# Changing a minibinder against aspartate ammonia-lyase

The target is aspartate ammonia-lyase from Pseudomonadota, possibly a single domain of it: MASQKEKYHKGMSGEYAVASELHRRLISASVTYGNYKSADVIAFSDKSEKSVIIEVKTTSKNKWVVGSSKLPPPSQKPWVFVHMPEDLNACPRFFVFTQSELHDLLEPIENEYYRKFKEKHGEDYGSRAGVVNLNLKQALPFENKWKTLLSQLAG

The starting binder has 68 residues: MRNSRAELREHIRMLQKRLRSNPAILREALEAARHNPQYRRYLRRMFRADLRNARRILRALQRQLRRQ

Here is the predicted structure of the unmutated complex.
């Protein structure tokens, strides 16, 4: 089980890794530290003068937590999921979504879960707390899809 | 299409919060690296550069808001 210190370092490393990838692509980026449910990086294009807040999630395992009880609704908000390998000599991997793409991918999976819950327990899941996850296999088609994010900054 | 006034205000607030939080965040990072002096020096340089960048972006957004 990861300590709070280890979680802190993992989070920071993911955020700065995203910022680094943006700077390589000539997009200014600054890491922001909101609460654990808020945006982690702000991107700014000097050319267009547009800015966008990017949600960053980092894991060394095979899944990321997307939400604590509900699937995020459709929107253009960009998300970057970072897989940070335990092997310090291996490179991080990046999976880029709009919130709409994330919603569309996960909604059928969440609906199936609720359907099974009702079948097993005879009642709807309702407003019970739950965790929405994205697993690595689901994210693979979105690997390195930076164009999604860059197009929002193009002006 | 440029950012809306509401978006600019939100982005400015987040950058201002980042700037206010910098001393605490840096302190935590340096404590985690307390046994590695070379890495501590790297962290200080990295945070300084990021802080300068954050200030530059903040000023750009504030100018945009004033122009709207």
């Amino acid at each position: 089980m990861a300590s709070q210190k280890e979680k802190y370092h993992k989070g920071m490393s993911g955020e700065y890794a995203v910022a680094s990838e943006l700077h390589r692509r000539l997009i200014s980026a600054s890491v922001t530290y909101g609460n654990y449910k808020s945006a982690d990086v702000i991107a700014f294009s000097d050319k267009s003068e547009k800015s966008v807040i990017i949600e960053v999630k980092t894991t060394s395992k095979n899944k990321w937590v997307v939400g604590s009880s509900k699937l995020p609704p459709p929107s253009q908000k960009p998300w970057v999921f970072v897989h940070m390998p335990e092997d310090l000599n291996a490179c991080p991997r990046f999976f880029v979504f709009t919130q709409s793409e994330l919603h569309d991918l996960l909604e059928p999976i969440e609906n199936e879960y609720y359907r099974k819950f009702k079948e097993k327990h005879g009642e709807d899941y309702g407003s019970r707390a739950g965790v929405v996850n994205l697993n690595l296999k689901q994210a693979l088609p979105f690997e390195n899809k930076w164009k999604t994010l860059l197009s929002q900054l193009a002006g | 299409m440029r950012n809306s006034r509401a978006e600019l205000r939100e982005h400015i607030r987040m950058l201002q919060k980042r700037l206010r939080s910098n001393p605490a965040i840096l302190r935590e990072a340096l404590e985690a690296a307390r046994h590695n002096p070379q890495y501590r020096r790297y962290l200080r340089r990295m945070f300084r550069a990021d802080l300068r960048n954050a200030r530059r972006i903040l000023r750009a957004l504030q100018r945009q808001l004033r122009r709207q």

The binder's two helices face target strands running through Ser28–Val31, Asp40–Phe44 and Glu49–Ile53, nearby loops, and a helical surface bearing Tyr8 and Tyr16. All structures and outcomes here are computed predictions, not measurements. Every change is made in the binder, and each mutant is built from and compared with the current lead, initially the starting design.

## The target's helical surface and central strands

Q: Glu28, in the first helix, grazes target Tyr8. What does E28T do?

A: It is predicted to be harmless. Threonine has no lasting contact, so that light touch probably matters little.

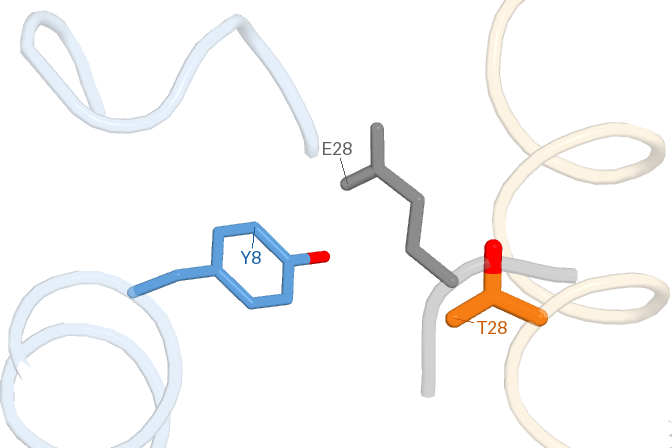
E28T beside target Tyr8, with the old side chain gray, the new one orange and target residues blue. Only one of the repeated predictions is pictured each time, with dashes for its possible hydrogen bonds; only those that persist from model to model count as bonds in the text.

Q: First-helix Met14 and Leu15 rest against target Ile53 and Ile42, respectively. How does M14K+L15F fare?

A: The prediction is harmful. Lys14 forms a salt bridge with target Asp40, and Phe15 also reaches target Ser30. Charge or bulk may fit this greasy patch poorly.

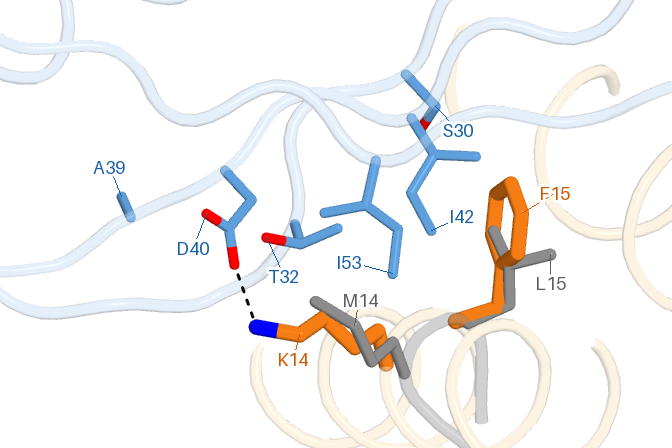
M14K+L15F with target Ser30, Asp40, Ile42 and Ile53.

Q: Ala29 has no regular partner, and second-helix Met46 brushes target Tyr16. What about A29G+M46I?

A: This pair is predicted to be harmless. Neither new residue engages the target, but there was little to lose.

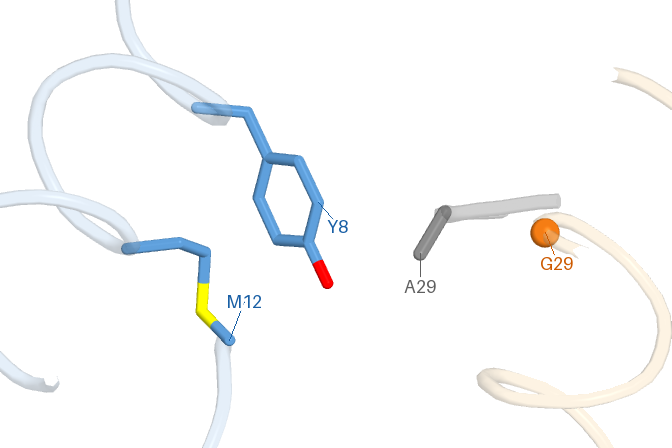
A29G near target Tyr8 and Met12.

Q: Met46 and Asp50 both skim target Tyr16, and Asp50 also skims target Ala29–Val31. What comes of M46Y+D50F?

A: The mutant is predicted to be harmful. Tyr46 hydrogen-bonds to target Tyr16, while Phe50 only grazes target Ser30 and Val31. The rings may be too bulky here.

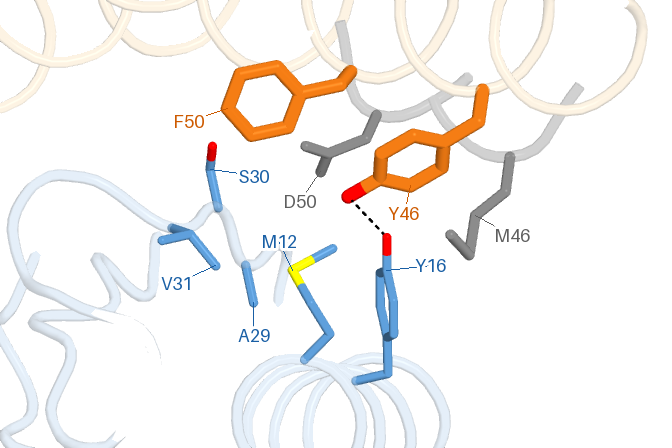
M46Y+D50F with target Tyr16, Ala29, Ser30 and Val31.

Q: Second-helix Asn53 hydrogen-bonds to the backbone of target Ala29. Does N53S matter?

A: It is predicted to be helpful and becomes the current lead. Serine keeps the bond, and binder Asp50 now engages target Tyr16 and Ser30. Binder Lys17 gains a bond to target Gly34, though Glu10 leaves target Ile53. The shorter side chain plausibly lets the helix settle closer.

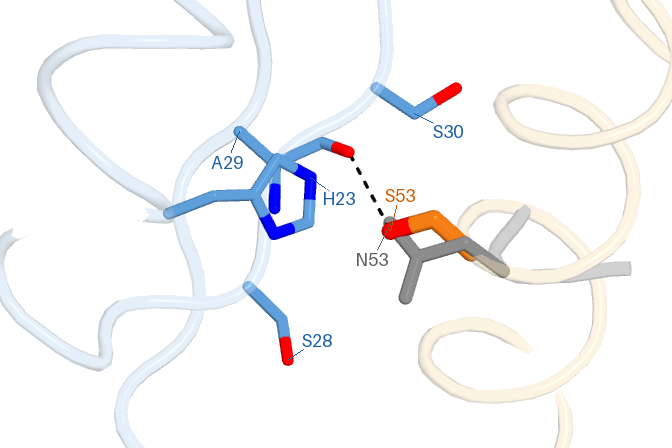
N53S with target His23, Ser28, Ala29 and Ser30.

## The edges of the site

Q: His11 nestles among target Ile42 and Ser51–Ile53, hydrogen-bonding to Ser51. Met14 touches target Thr32, Asp40 and Ile53, while loop residue Arg34 sits near the like-charged target Lys5. What does H11M+M14V+R34E do?

A: It is predicted to be very harmful. Glu34 forms a salt bridge with target Lys5, but Met11 lacks the hydrogen bond and Val14 reaches only target Thr32. Those losses along the strands probably outweigh the new charge pair.

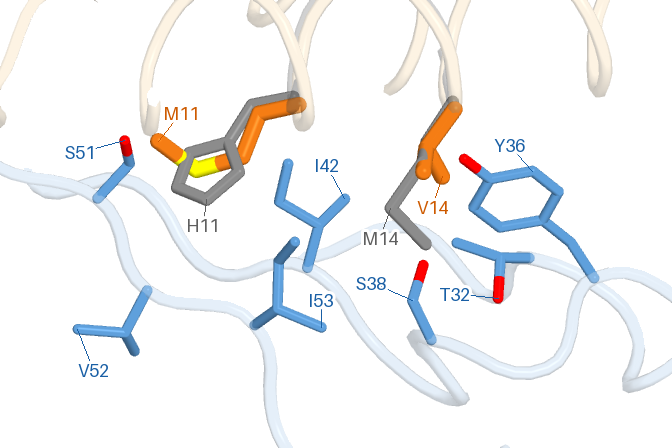
H11M+M14V with target Thr32, Ile42, Ser51, Val52 and Ile53.

Q: Glu28 now leans on target Tyr8, and second-helix Tyr39 has no consistent partner. How about E28R+Y39W?

A: Harmless is the prediction. Arg28 stays against target Tyr8 and Trp39 bonds to target His9, while binder Lys17 loses its bond to target Gly34. This edge seems tolerant.

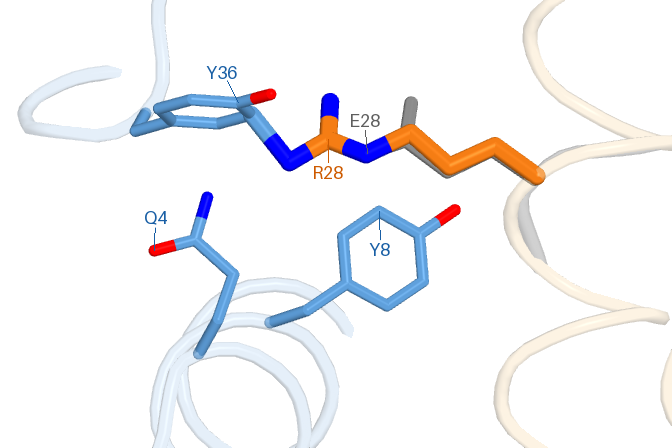
E28R near target Gln4, Tyr8 and Tyr36.

Q: At the binder's tip, Met1 hydrogen-bonds through its backbone to target Lys50. What happens with M1G?

A: The change is predicted to be harmless. Glycine keeps the bond, which needs no side chain.

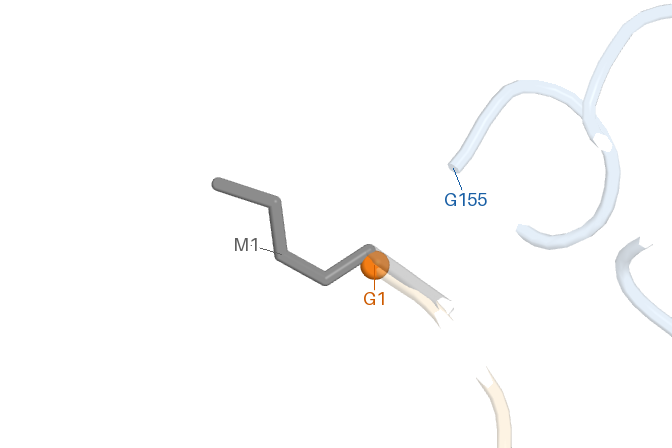
M1G near target Gly155.

## Around the target's Phe44 and Tyr33

Q: Leu15 covers target Ile42, and first-helix Ile25 meets target Tyr33. Second-helix Arg56 bonds to target Ser28 and pairs with target Asp46. What follows from L15K+I25F+R56Y?

A: The set is predicted to be strongly harmful. Phe25 stays on target Tyr33, and Tyr56 meets target Phe44 and Asp46. Lys15 abandons target Ile42 for Ser30 and Thr32. That lost hydrophobic contact is a plausible cause, though not an isolated one.

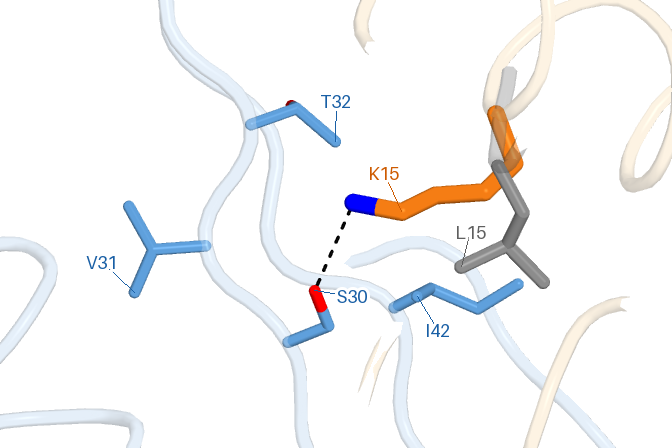
L15K with target Ser30, Val31, Thr32 and Ile42.

Q: Arg56 has those same partners, and Gln64, further along its helix, lies against target Glu49 and bonds to its backbone. What about R56Y+Q64I?

A: Predicted to be helpful, this becomes the current lead. Both new side chains contact target Phe44, and Tyr56 hydrogen-bonds to target Asp46. Covering the aromatic ring may repay the lost polar contacts. The result also shifts suspicion for the previous mutant toward L15K and I25F.

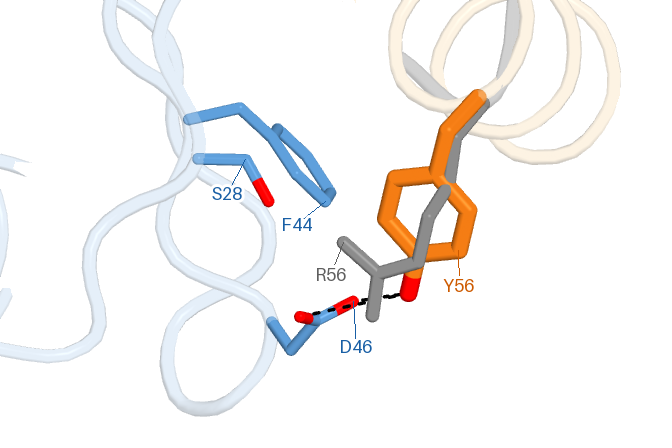
R56Y with target Ser28, Phe44 and Asp46.

Q: In the second helix, Ala54 grazes target Ser30, and Leu61 sits against target Phe44 and Ser51. How does A54Q+L61S do?

A: It is predicted to be harmful. Gln54 bonds to target Val31's backbone, but binder Arg18 and Ser53 lose their bonds to that strand, and Ser61 no longer reaches target Phe44. Either disruption could be responsible.

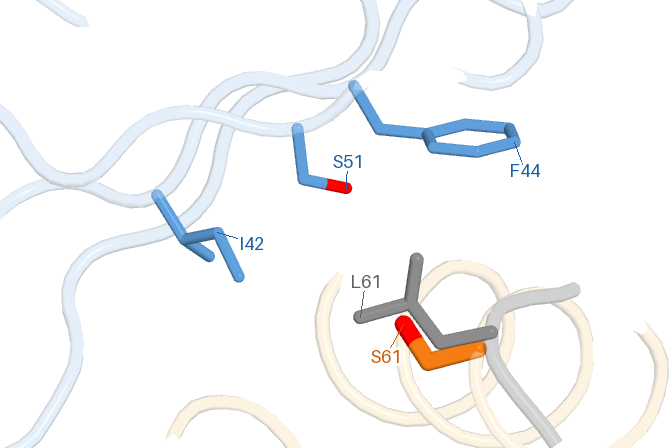
L61S with target Ile42, Phe44 and Ser51.

Q: Ile25 rests against target Tyr33. What does I25Y do?

A: This single change is predicted to be harmful. Tyrosine keeps the same partner, so the contacts leave the result unexplained.

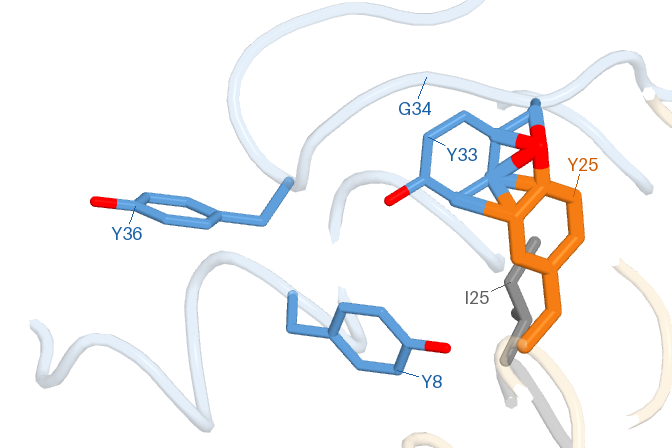
I25Y with target Tyr8, Tyr33, Gly34 and Tyr36.

## The Ser30 strand and its neighbors

Q: Asp50 touches target Tyr16 and hydrogen-bonds to target Ser30 and Val31's backbone. Does D50N matter?

A: It is predicted to be harmless, leaving the current lead in place. Asparagine keeps those bonds and adds a backbone bond to target Ser30, while binder Arg18 and Ile25 leave target Tyr33. The negative charge appears dispensable.

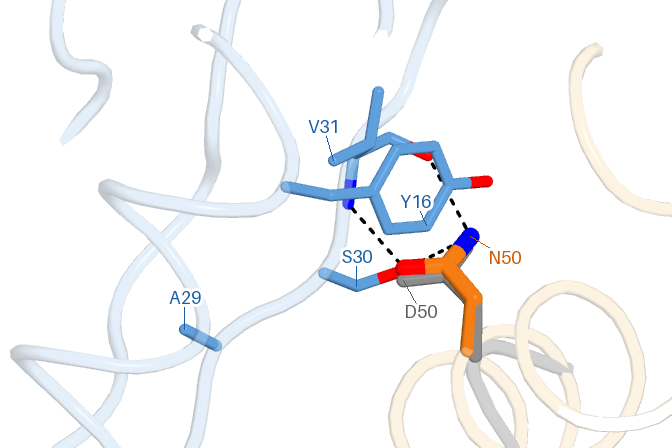
D50N with target Tyr16, Ala29, Ser30 and Val31.

Q: First-helix Arg18 bonds to target Val31's backbone and touches target Tyr33. Leu43 brushes target Met12, and Asp50 holds target Ser30 and Val31. What about R18G+L43H+D50G?

A: The prediction is very harmful. The glycines lose the hydrogen bonds to this strand, and His43 finds no partner. Lost anchoring is a likely reason, and glycine can also destabilize helices.

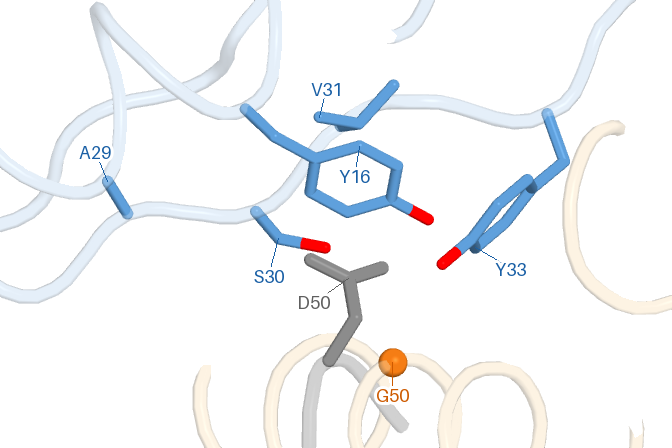
D50G with target Tyr16, Ser30, Val31 and Tyr33.

Q: Met46 lies against target Tyr16, Asp50 bonds to target Ser30 and Val31, and Ala60 touches target Phe44. What does M46L+D50N+A60K bring?

A: The combination is predicted to be helpful and becomes the current lead. Leu46 and Asn50 retain those partners. Lys60 stays against target Phe44, which binder Tyr56 now leaves, and forms a salt bridge with target Asp46. Since D50N alone made little difference, the gain probably involves M46L, A60K or both.

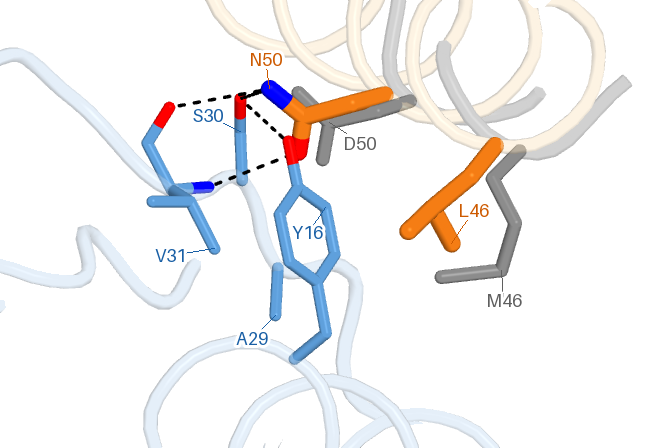
M46L+D50N with target Tyr16, Ala29, Ser30 and Val31.

Q: Tyr39 now lies against target His9 and hydrogen-bonds to it. How does Y39R fare?

A: The swap is predicted to be harmless. Arginine keeps the bond without the close packing, suggesting the ring is optional.

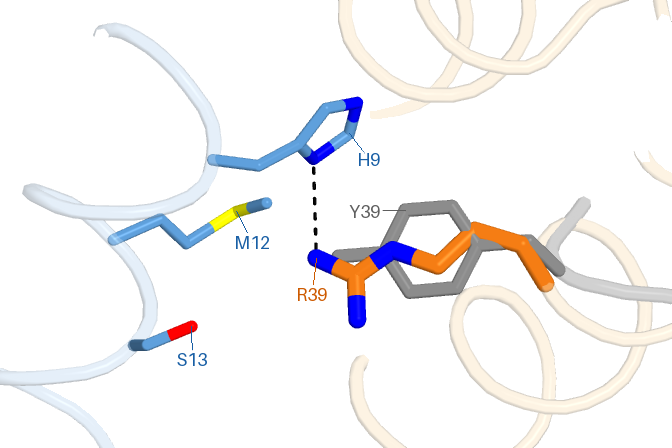
Y39R with target His9, Met12 and Ser13.

Q: First-helix Lys17 touches target Tyr33. What happens with K17D?

A: It is predicted to be harmless. Aspartate loses the contact, which apparently contributes little.

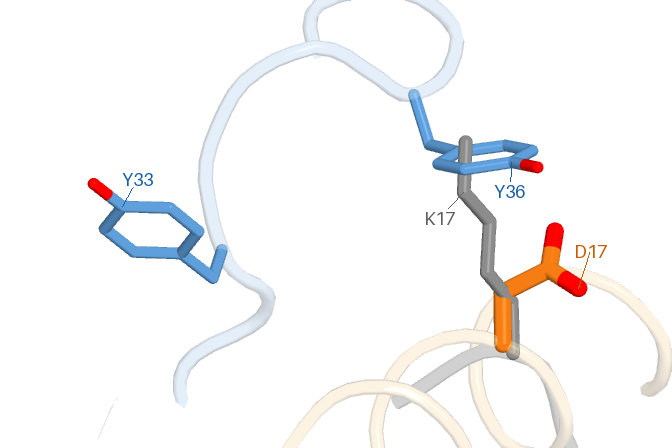
K17D near target Tyr33 and Tyr36.

## What this target wants

The best design carries M46L+D50N+N53S+R56Y+A60K+Q64I, all in the second helix. It is predicted to be far better than the start, with a confidently modeled interface.

Its sequence is: MRNSRAELREHIRMLQKRLRSNPAILREALEAARHNPQYRRYLRRLFRANLRSARYILRKLQRILRRQ

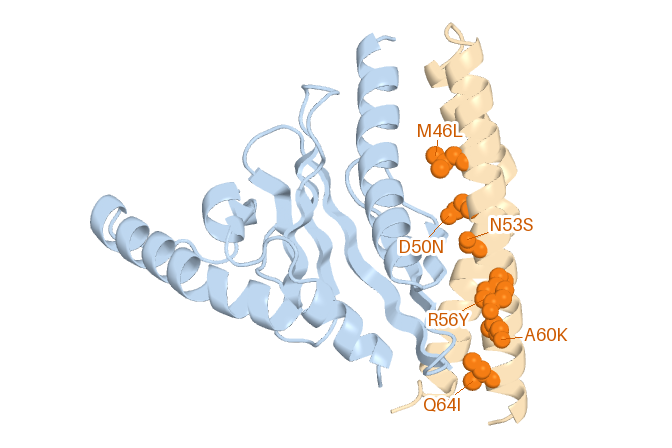
The final complex, with the target pale blue, the binder pale orange and side chains that differ from the start shown as orange spheres.

Along the target's Ser28–Val31 strand, the predictions favor hydrogen-bonding binder residues: Arg18, aspartate or asparagine at 50, and a small serine at 53. Around target Phe44, they favor nonpolar bulk from binder Ile57, Leu61 and Ile64, with Tyr56 and Lys60 offering a hydroxyl and a positive charge to target Asp46. They also favor keeping binder His11, Met14 and Leu15 over target Ile42 and Ile53, and a leucine at 46 against target Tyr16. Most of these preferences come from combined changes, so individual credit is uncertain.

Binder positions 1, 17, 28, 29 and 39 tolerate the changes tried. The predictions argue against tyrosine at 25 and, less specifically, against charged or bulky replacements at 14 and 15, paired aromatics at 46 and 50, and stripping side chains from 18, 50 or 61. A new salt bridge does not appear to make up for disturbing the contacts along the target's strands.